# Side-chain variation in a nanobody directed at a Bacillaceae group-specific protein

The starting design was a 124-residue nanobody, modelled with all three complementarity-determining regions (CDRs) and part of its framework against a group-specific protein from Bacillaceae. All structures and outcomes were computed, and nothing was measured in the laboratory. Numbering is sequential along each chain.

Target sequence: MAIPYIDINNVLQKWAANDPPIEGFTVENVLASVHLPISKYEEVVDYLMRKRGYELIPLKMLLCPKNHKGPVFELDQPIDDEEIFECFCGEDYYYEPEKVLLVFNFTEDFKKEALKKKTISQERMLTLV

Starting binder: QWQLVESGGGLVQAGGSLRLSCTASGRTISDLDMGWYRQTAGNEREWVAYILSAGYTDYADSVKGRFTISRDNAKNTVYLQMNSLKPEDTAVYYCAAKDPFRGRRRRGRPSLSWGQGTPVTVSS

Predicted starting complex, target first:
Amino acid sequence: MAIPYIDINNVLQKWAANDPPIEGFTVENVLASVHLPISKYEEVVDYLMRKRGYELIPLKMLLCPKNHKGPVFELDQPIDDEEIFECFCGEDYYYEPEKVLLVFNFTEDFKKEALKKKTISQERMLTLV
Amino acid sequence: QWQLVESGGGLVQAGGSLRLSCTASGRTISDLDMGWYRQTAGNEREWVAYILSAGYTDYADSVKGRFTISRDNAKNTVYLQMNSLKPEDTAVYYCAAKDPFRGRRRRGRPSLSWGQGTPVTVSS
């Protein structure tokens, strides 16, 4: 099964132009959006990582012991393994590399470009007969 | 000293909807983690939902799919949209705020700031 890179790019454009913009999406969210099986996870991760610094900001999100979303860090940002993190659910926890979720946000430039393309397309539809 | 003020509580029939608001004064909430708790008589406060300063949300299992937390930074307000209400949702609802920086650095110290609460009653 080939990776539908054009479909992935279209989904990313749509999400970046959303109101509000889609934030903190996972590789699994991308797989589901283009109907790919989990067996394509690594190939899609590799593709998304190539967009780092252009369209995407890869982040690591801590999860509390009950899997609630915690603070996010950039991939290269060191995390103090002696710091106690507090979830609103009442769980206190330490950083554990196995309790980290890879998520992505869009760069500001990409969000602006995606919104600009959406606006231009709408204006062309209104002016073309 | 800054404060949180809840509003929007009241009496509603089961299956109905309410929207709670929590407006901050004296401080901007855009860099705070915000949440909702609820409390019935004789019980500890129970976490309901939160929205992190980065925009990520999570919910207690008992309200997933029925409640939605949102934030309007321009109005300095957090909302809790409560749909498909059940009698079990009857409680006093409290808005809470957490400074993420302070919570990380102070062991054993409560990091939450609380509102006064707004009562919600769901009749059968």

The binder's Asp33, Tyr37, Trp47, Tyr50, Lys98 and Leu112 gathered around Phe88 in a target loop. CDR2 lay along target His68, Lys69 and Gly70, while CDR3 reached the target's acidic Glu83 and Glu86. Each variant was built on, and compared with, the best design so far, termed the incumbent. All mutations were in the binder.

1. Against the target, the p.Leu52Phe and p.Asp58Pro variant was predicted to perform far worse than the incumbent. In CDR2, Leu52 had rested on target Gly70, while Asp58 had contacted target His68 and hydrogen-bonded to the Lys69 backbone. No reliable pose emerged. Proline cannot supply that side-chain bond and phenylalanine needs more room, so either could have been responsible.

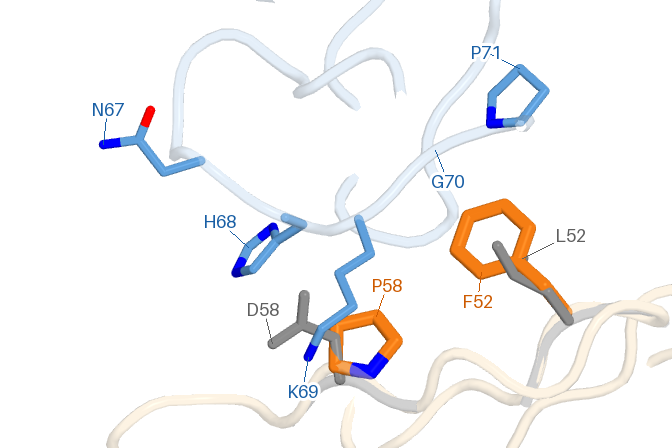
The p.Asp58Pro and p.Leu52Phe mutations laid onto the incumbent's pose near target His68, Lys69 and Gly70, with old side chains gray, new ones orange and target residues blue. Here and below, any dashes link polar atoms that lie close in one sampled model; the text counts only contacts that most of the models share.

2. Of the incumbent and the p.Asp58Glu and p.Gly103Gln variant, the better predicted binder was the variant, which became the incumbent. The longer Glu58 kept aspartate's contacts and added packing against target Lys69, while binder Tyr56 gained contact with target Glu23. In CDR3, Gln103 only grazed target Ile84 and Glu86, as glycine had. The two contributions could not be separated.

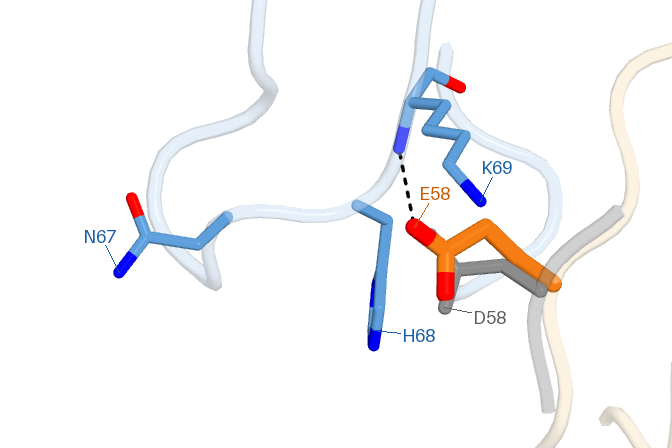
The p.Asp58Glu mutation beside target Asn67, His68 and Lys69.

3. With p.Lys98Thr and p.Pro110Thr in CDR3, modelled engagement of the target was far worse. Lys98 had hydrogen-bonded to the backbone of target Glu86 and lain against Phe88, and binder Pro110 had contacted that same glutamate. The variant could not be placed confidently. Threonine probably lacked lysine's reach, although losing proline may also have loosened the loop.

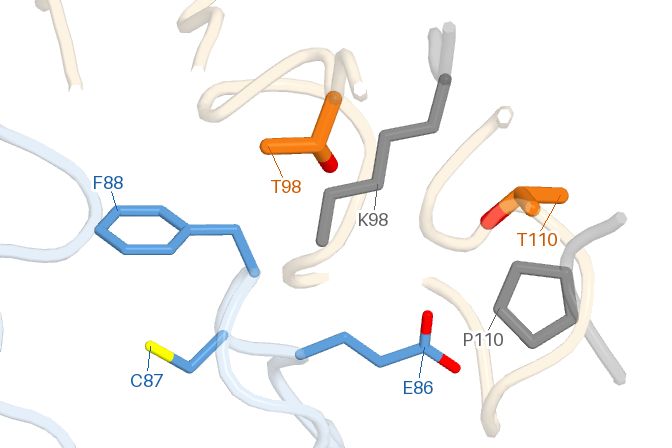
The p.Lys98Thr and p.Pro110Thr mutations beside target Glu86, Cys87 and Phe88.

4. The prediction for p.Lys98Asp with p.Arg104Ser was a probable large loss of affinity, with no dependable pose. Besides replacing Lys98, this removed a CDR3 arginine that had lain against target Phe73 and Glu83. Losing two positive charges and adding a negative one plausibly suited this acidic surface poorly.

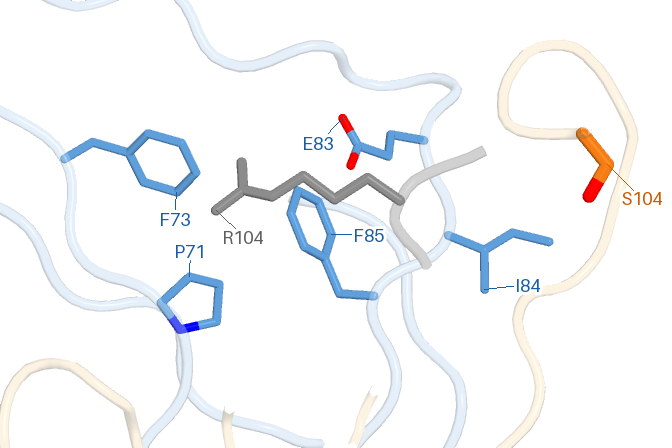
The p.Arg104Ser mutation laid onto the incumbent's pose near target Phe73, Glu83 and Ile84.

5. The p.Gly35Leu and p.Arg104Met variant performed far worse against the target in the model, and its placement was uncertain. Gly35 in CDR1 had just brushed target Phe88, so leucine may have intruded on the ring's space. Methionine retained much of Arg104's length but lacked its charge beside target Glu83.

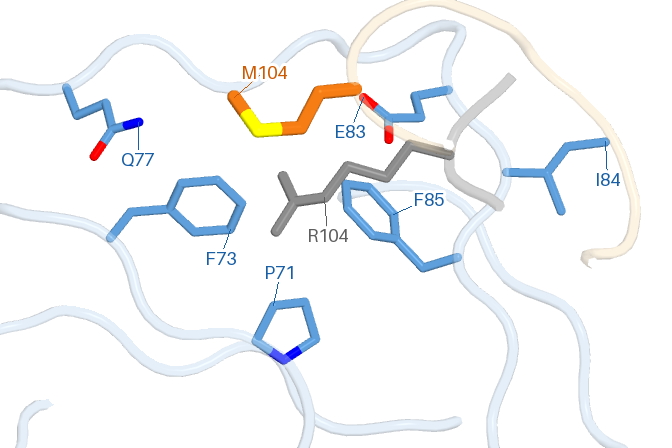
The p.Arg104Met mutation laid onto the incumbent's pose near target Phe73, Glu83 and Phe85.

6. Between the incumbent and the p.Tyr56Leu and p.Arg106Met variant, the better predicted binder was the incumbent. Tyr56 in CDR2 had spanned target Glu23, Gly24, Met61, Lys69 and Val72 and hydrogen-bonded to Asn105. Leucine, lacking the ring and hydroxyl, lost the target strand residues Met61, Val72 and Asn105, a likely cause of the decline. Met106 in CDR3 gave up only a marginal contact with target Ile84. Elsewhere, binder Ser111 gained a hydrogen bond to target Glu86, binder Pro110 lost contact with that residue, and binder Leu112 met target Phe88.

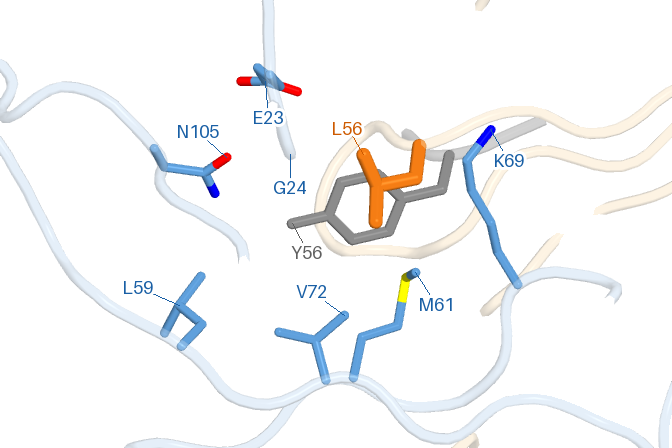
The p.Tyr56Leu mutation among target Glu23, Gly24, Met61, Lys69, Val72 and Asn105.

7. With p.Gly35Leu and p.Glu58Tyr in place, predicted engagement was far worse, and no convincing arrangement was found. Leucine again risked crowding target Phe88. Tyrosine put a bulky, neutral ring where Glu58 had met target His68 and bonded to the Lys69 backbone, offering a second possible cause.

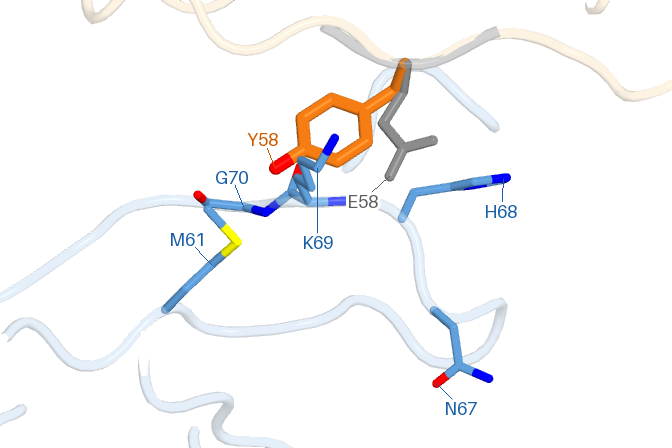
The p.Glu58Tyr mutation laid onto the incumbent's pose near target His68, Lys69 and Gly70.

8. For p.Glu58Asn with p.Arg106Lys, the computed verdict was a probable loss of affinity. Asn58 preserved glutamate's contacts with target His68 and Lys69, but neighbouring binder Thr57 lost its backbone hydrogen bond to that lysine. Lys106 lacked arginine's faint contact with target Ile84. A negative charge at binder position 58 may have helped seat CDR2, although this was not tested alone.

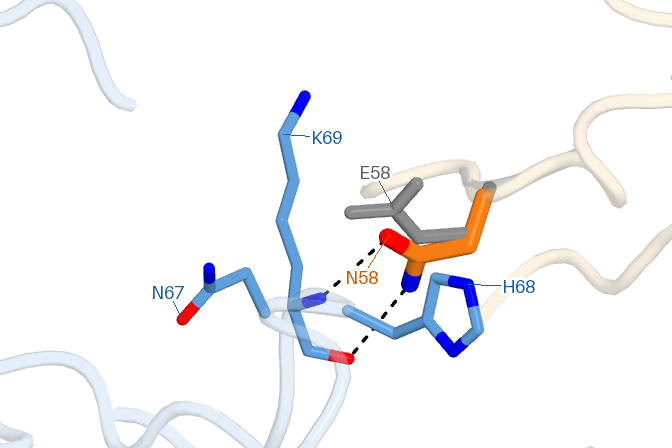
The p.Glu58Asn mutation beside target Asn67, His68 and Lys69.

9. Against the target, the p.Leu52Trp and p.Pro110Gln variant was predicted to perform far worse. The replaced residues had contacted target Gly70 and Glu86, respectively, and no trustworthy pose remained. As with phenylalanine earlier, an aromatic ring at binder position 52 may have been too large so near the target backbone, though glutamine could also have contributed.

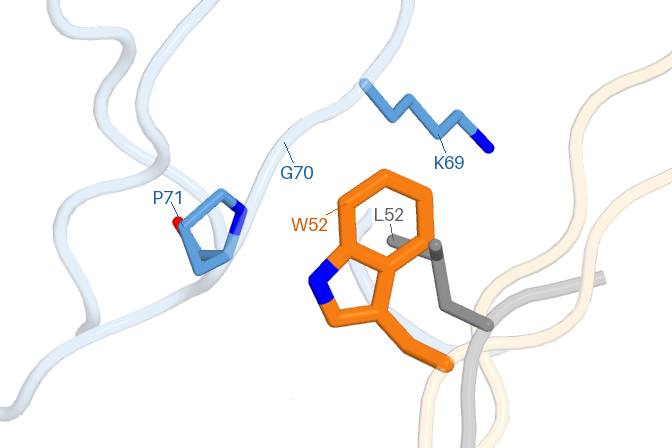
The p.Leu52Trp mutation beside target Lys69, Gly70 and Pro71.

10. Of the incumbent and the p.Tyr59Gln and p.Pro110Arg variant, the variant was expected to bind better, and both mutations were carried forward. Arg110 exchanged proline's packing against target Glu86 for a hydrogen bond to the Cys87 backbone. A long, positively charged donor plausibly suited this acidic region. Position 59 in CDR2 made no consistent target contact in either form, but an indirect effect remained possible.

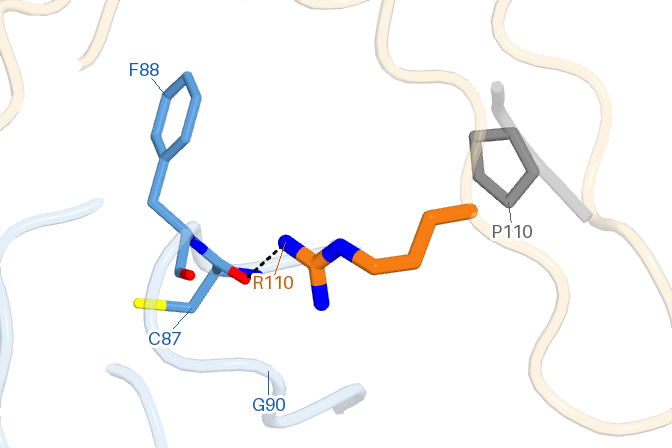
The p.Pro110Arg mutation near target Cys87, Phe88 and Gly90, with the earlier binder laid onto the variant's pose.

11. With p.Gly35Leu and p.Tyr56Leu together, modelled engagement was far worse and the pose unresolved. Tyr56 had covered target Glu23, Gly24, Met61 and Val72 and bonded to Asn105. Binder Leu56 had still allowed a pose in variant 6, which suggested an added penalty from Leu35 beside target Phe88, although the backgrounds differed.

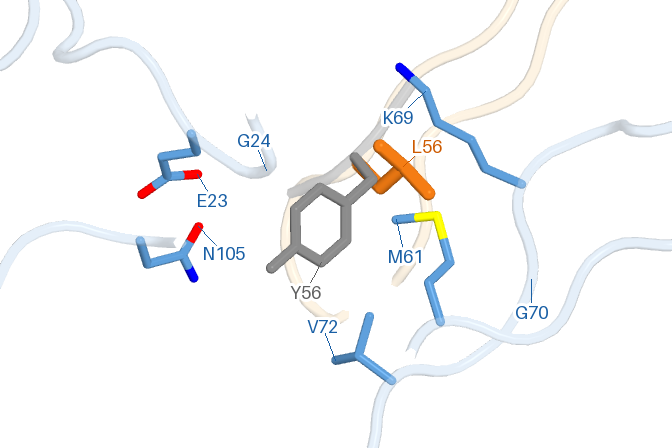
The p.Tyr56Leu mutation laid onto the incumbent's pose near target Glu23, Met61, Val72 and Asn105.

12. The prediction for p.Glu58Asp with p.Phe101Gly was a probable gain in affinity, and this variant became the incumbent. Asp58 kept its contact with target His68 and its bond to the Lys69 backbone, but no longer packed against that lysine. Position 101 in CDR3 had no stable target contact before or after. The contacts at these positions did not explain the gain.

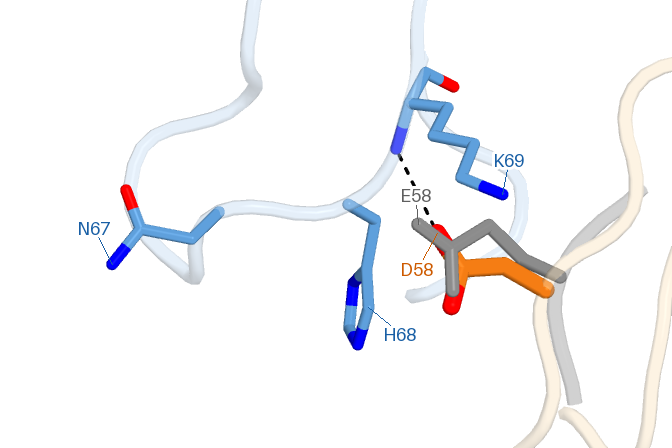
The p.Glu58Asp mutation beside target Asn67, His68 and Lys69.

13. The p.Gly35Met and p.Lys98Tyr variant performed far worse against the target in the model, yielding no reliable pose. Both mutations added bulk beside target Phe88 and may have obstructed it. Tyrosine also removed the amine that had bonded to the backbone of target Glu86.

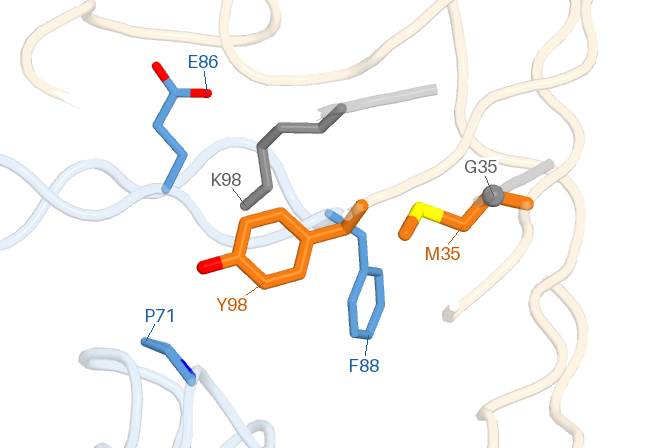
The p.Lys98Tyr and p.Gly35Met mutations beside target Pro71, Glu86 and Phe88.

14. Between the incumbent and the p.Met34Trp and p.Tyr50Ile variant, the incumbent was by far the better predicted binder. Tyr50 in CDR2 had bridged two target loops, contacting His68, Cys87 and Phe88 and bonding to the Lys69 backbone. The variant could not be positioned with confidence. Isoleucine lacked the ring and hydroxyl for that role, while tryptophan may have disturbed CDR1, where Met34 had only skimmed target Phe88.

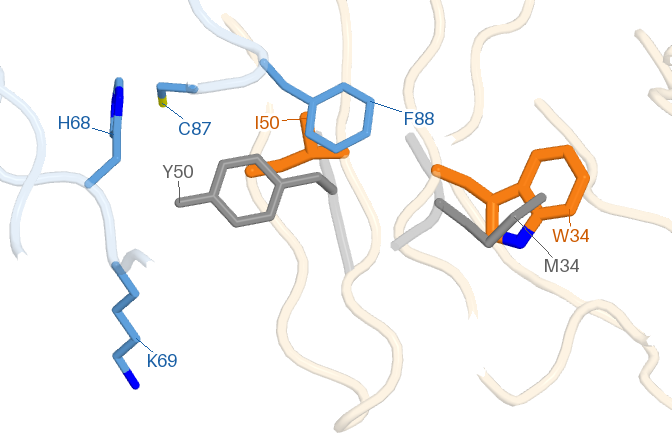
The p.Tyr50Ile and p.Met34Trp mutations beside target His68, Lys69, Cys87 and Phe88.

15. With p.Asp58Tyr and p.Ser111Tyr in place, predicted engagement was far worse, with no credible pose. Asp58 had hydrogen-bonded to the backbone of target Lys69, and Ser111 in CDR3 to target Glu86. Large rings probably fitted poorly at one or both of these polar sites.

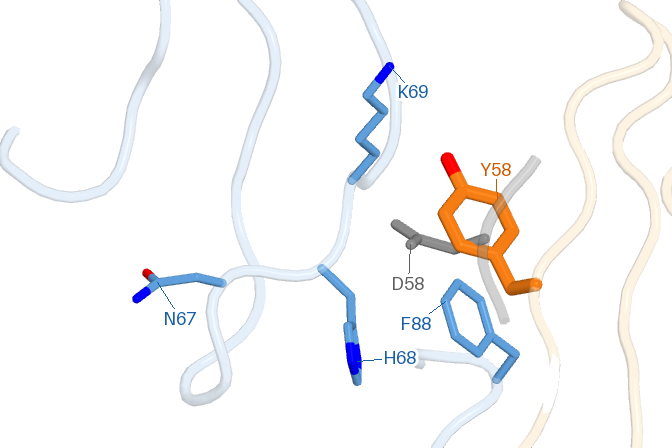
The p.Asp58Tyr mutation beside target Asn67, His68, Lys69 and Phe88.

The best design overall was variant 12, which differed from the start by p.Tyr59Gln, p.Phe101Gly, p.Gly103Gln and p.Pro110Arg. Its predicted binding was far better than that of the start, and its interface was modelled with moderate confidence.

Final binder: QWQLVESGGGLVQAGGSLRLSCTASGRTISDLDMGWYRQTAGNEREWVAYILSAGYTDQADSVKGRFTISRDNAKNTVYLQMNSLKPEDTAVYYCAAKDPGRQRRRRGRRSLSWGQGTPVTVSS

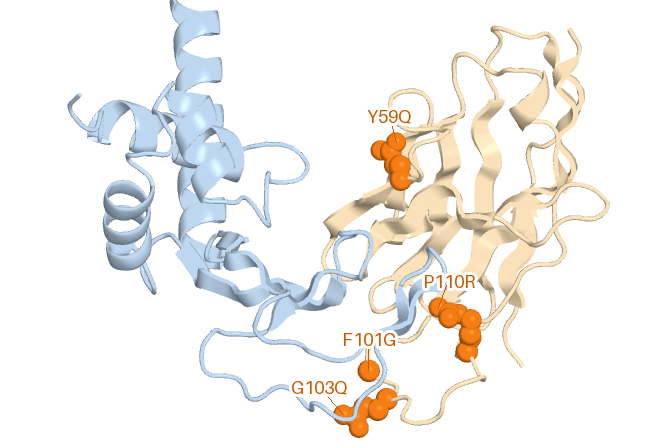
The whole final complex, with the target pale blue, the binder pale orange and side chains that differ from the start as orange spheres.

The predictions favored enclosing target Phe88 with binder Asp33, aromatic Tyr37, Trp47 and Tyr50, and the aliphatic portions of Lys98 and Leu112, while Gly35 left room. In CDR2 they favored Leu52 against target Gly70, Tyr56 reaching target Met61 and Asn105, and either acidic residue at position 58 beside target His68 and Lys69. Positive charge in CDR3 appeared to suit the target's acidic patch: in the final model, binder Arg104 formed salt bridges with target Glu86 and Asp92, binder Arg105 with target Asp80 and Glu82, and binder Arg110 with target Asp92. Although paired mutations left individual effects uncertain, the predictions argued against bulk at binder position 35, aromatic rings at 52, 58 or 111, loss of the acid at 58, and replacement of Tyr50, Tyr56, Lys98 or Arg104.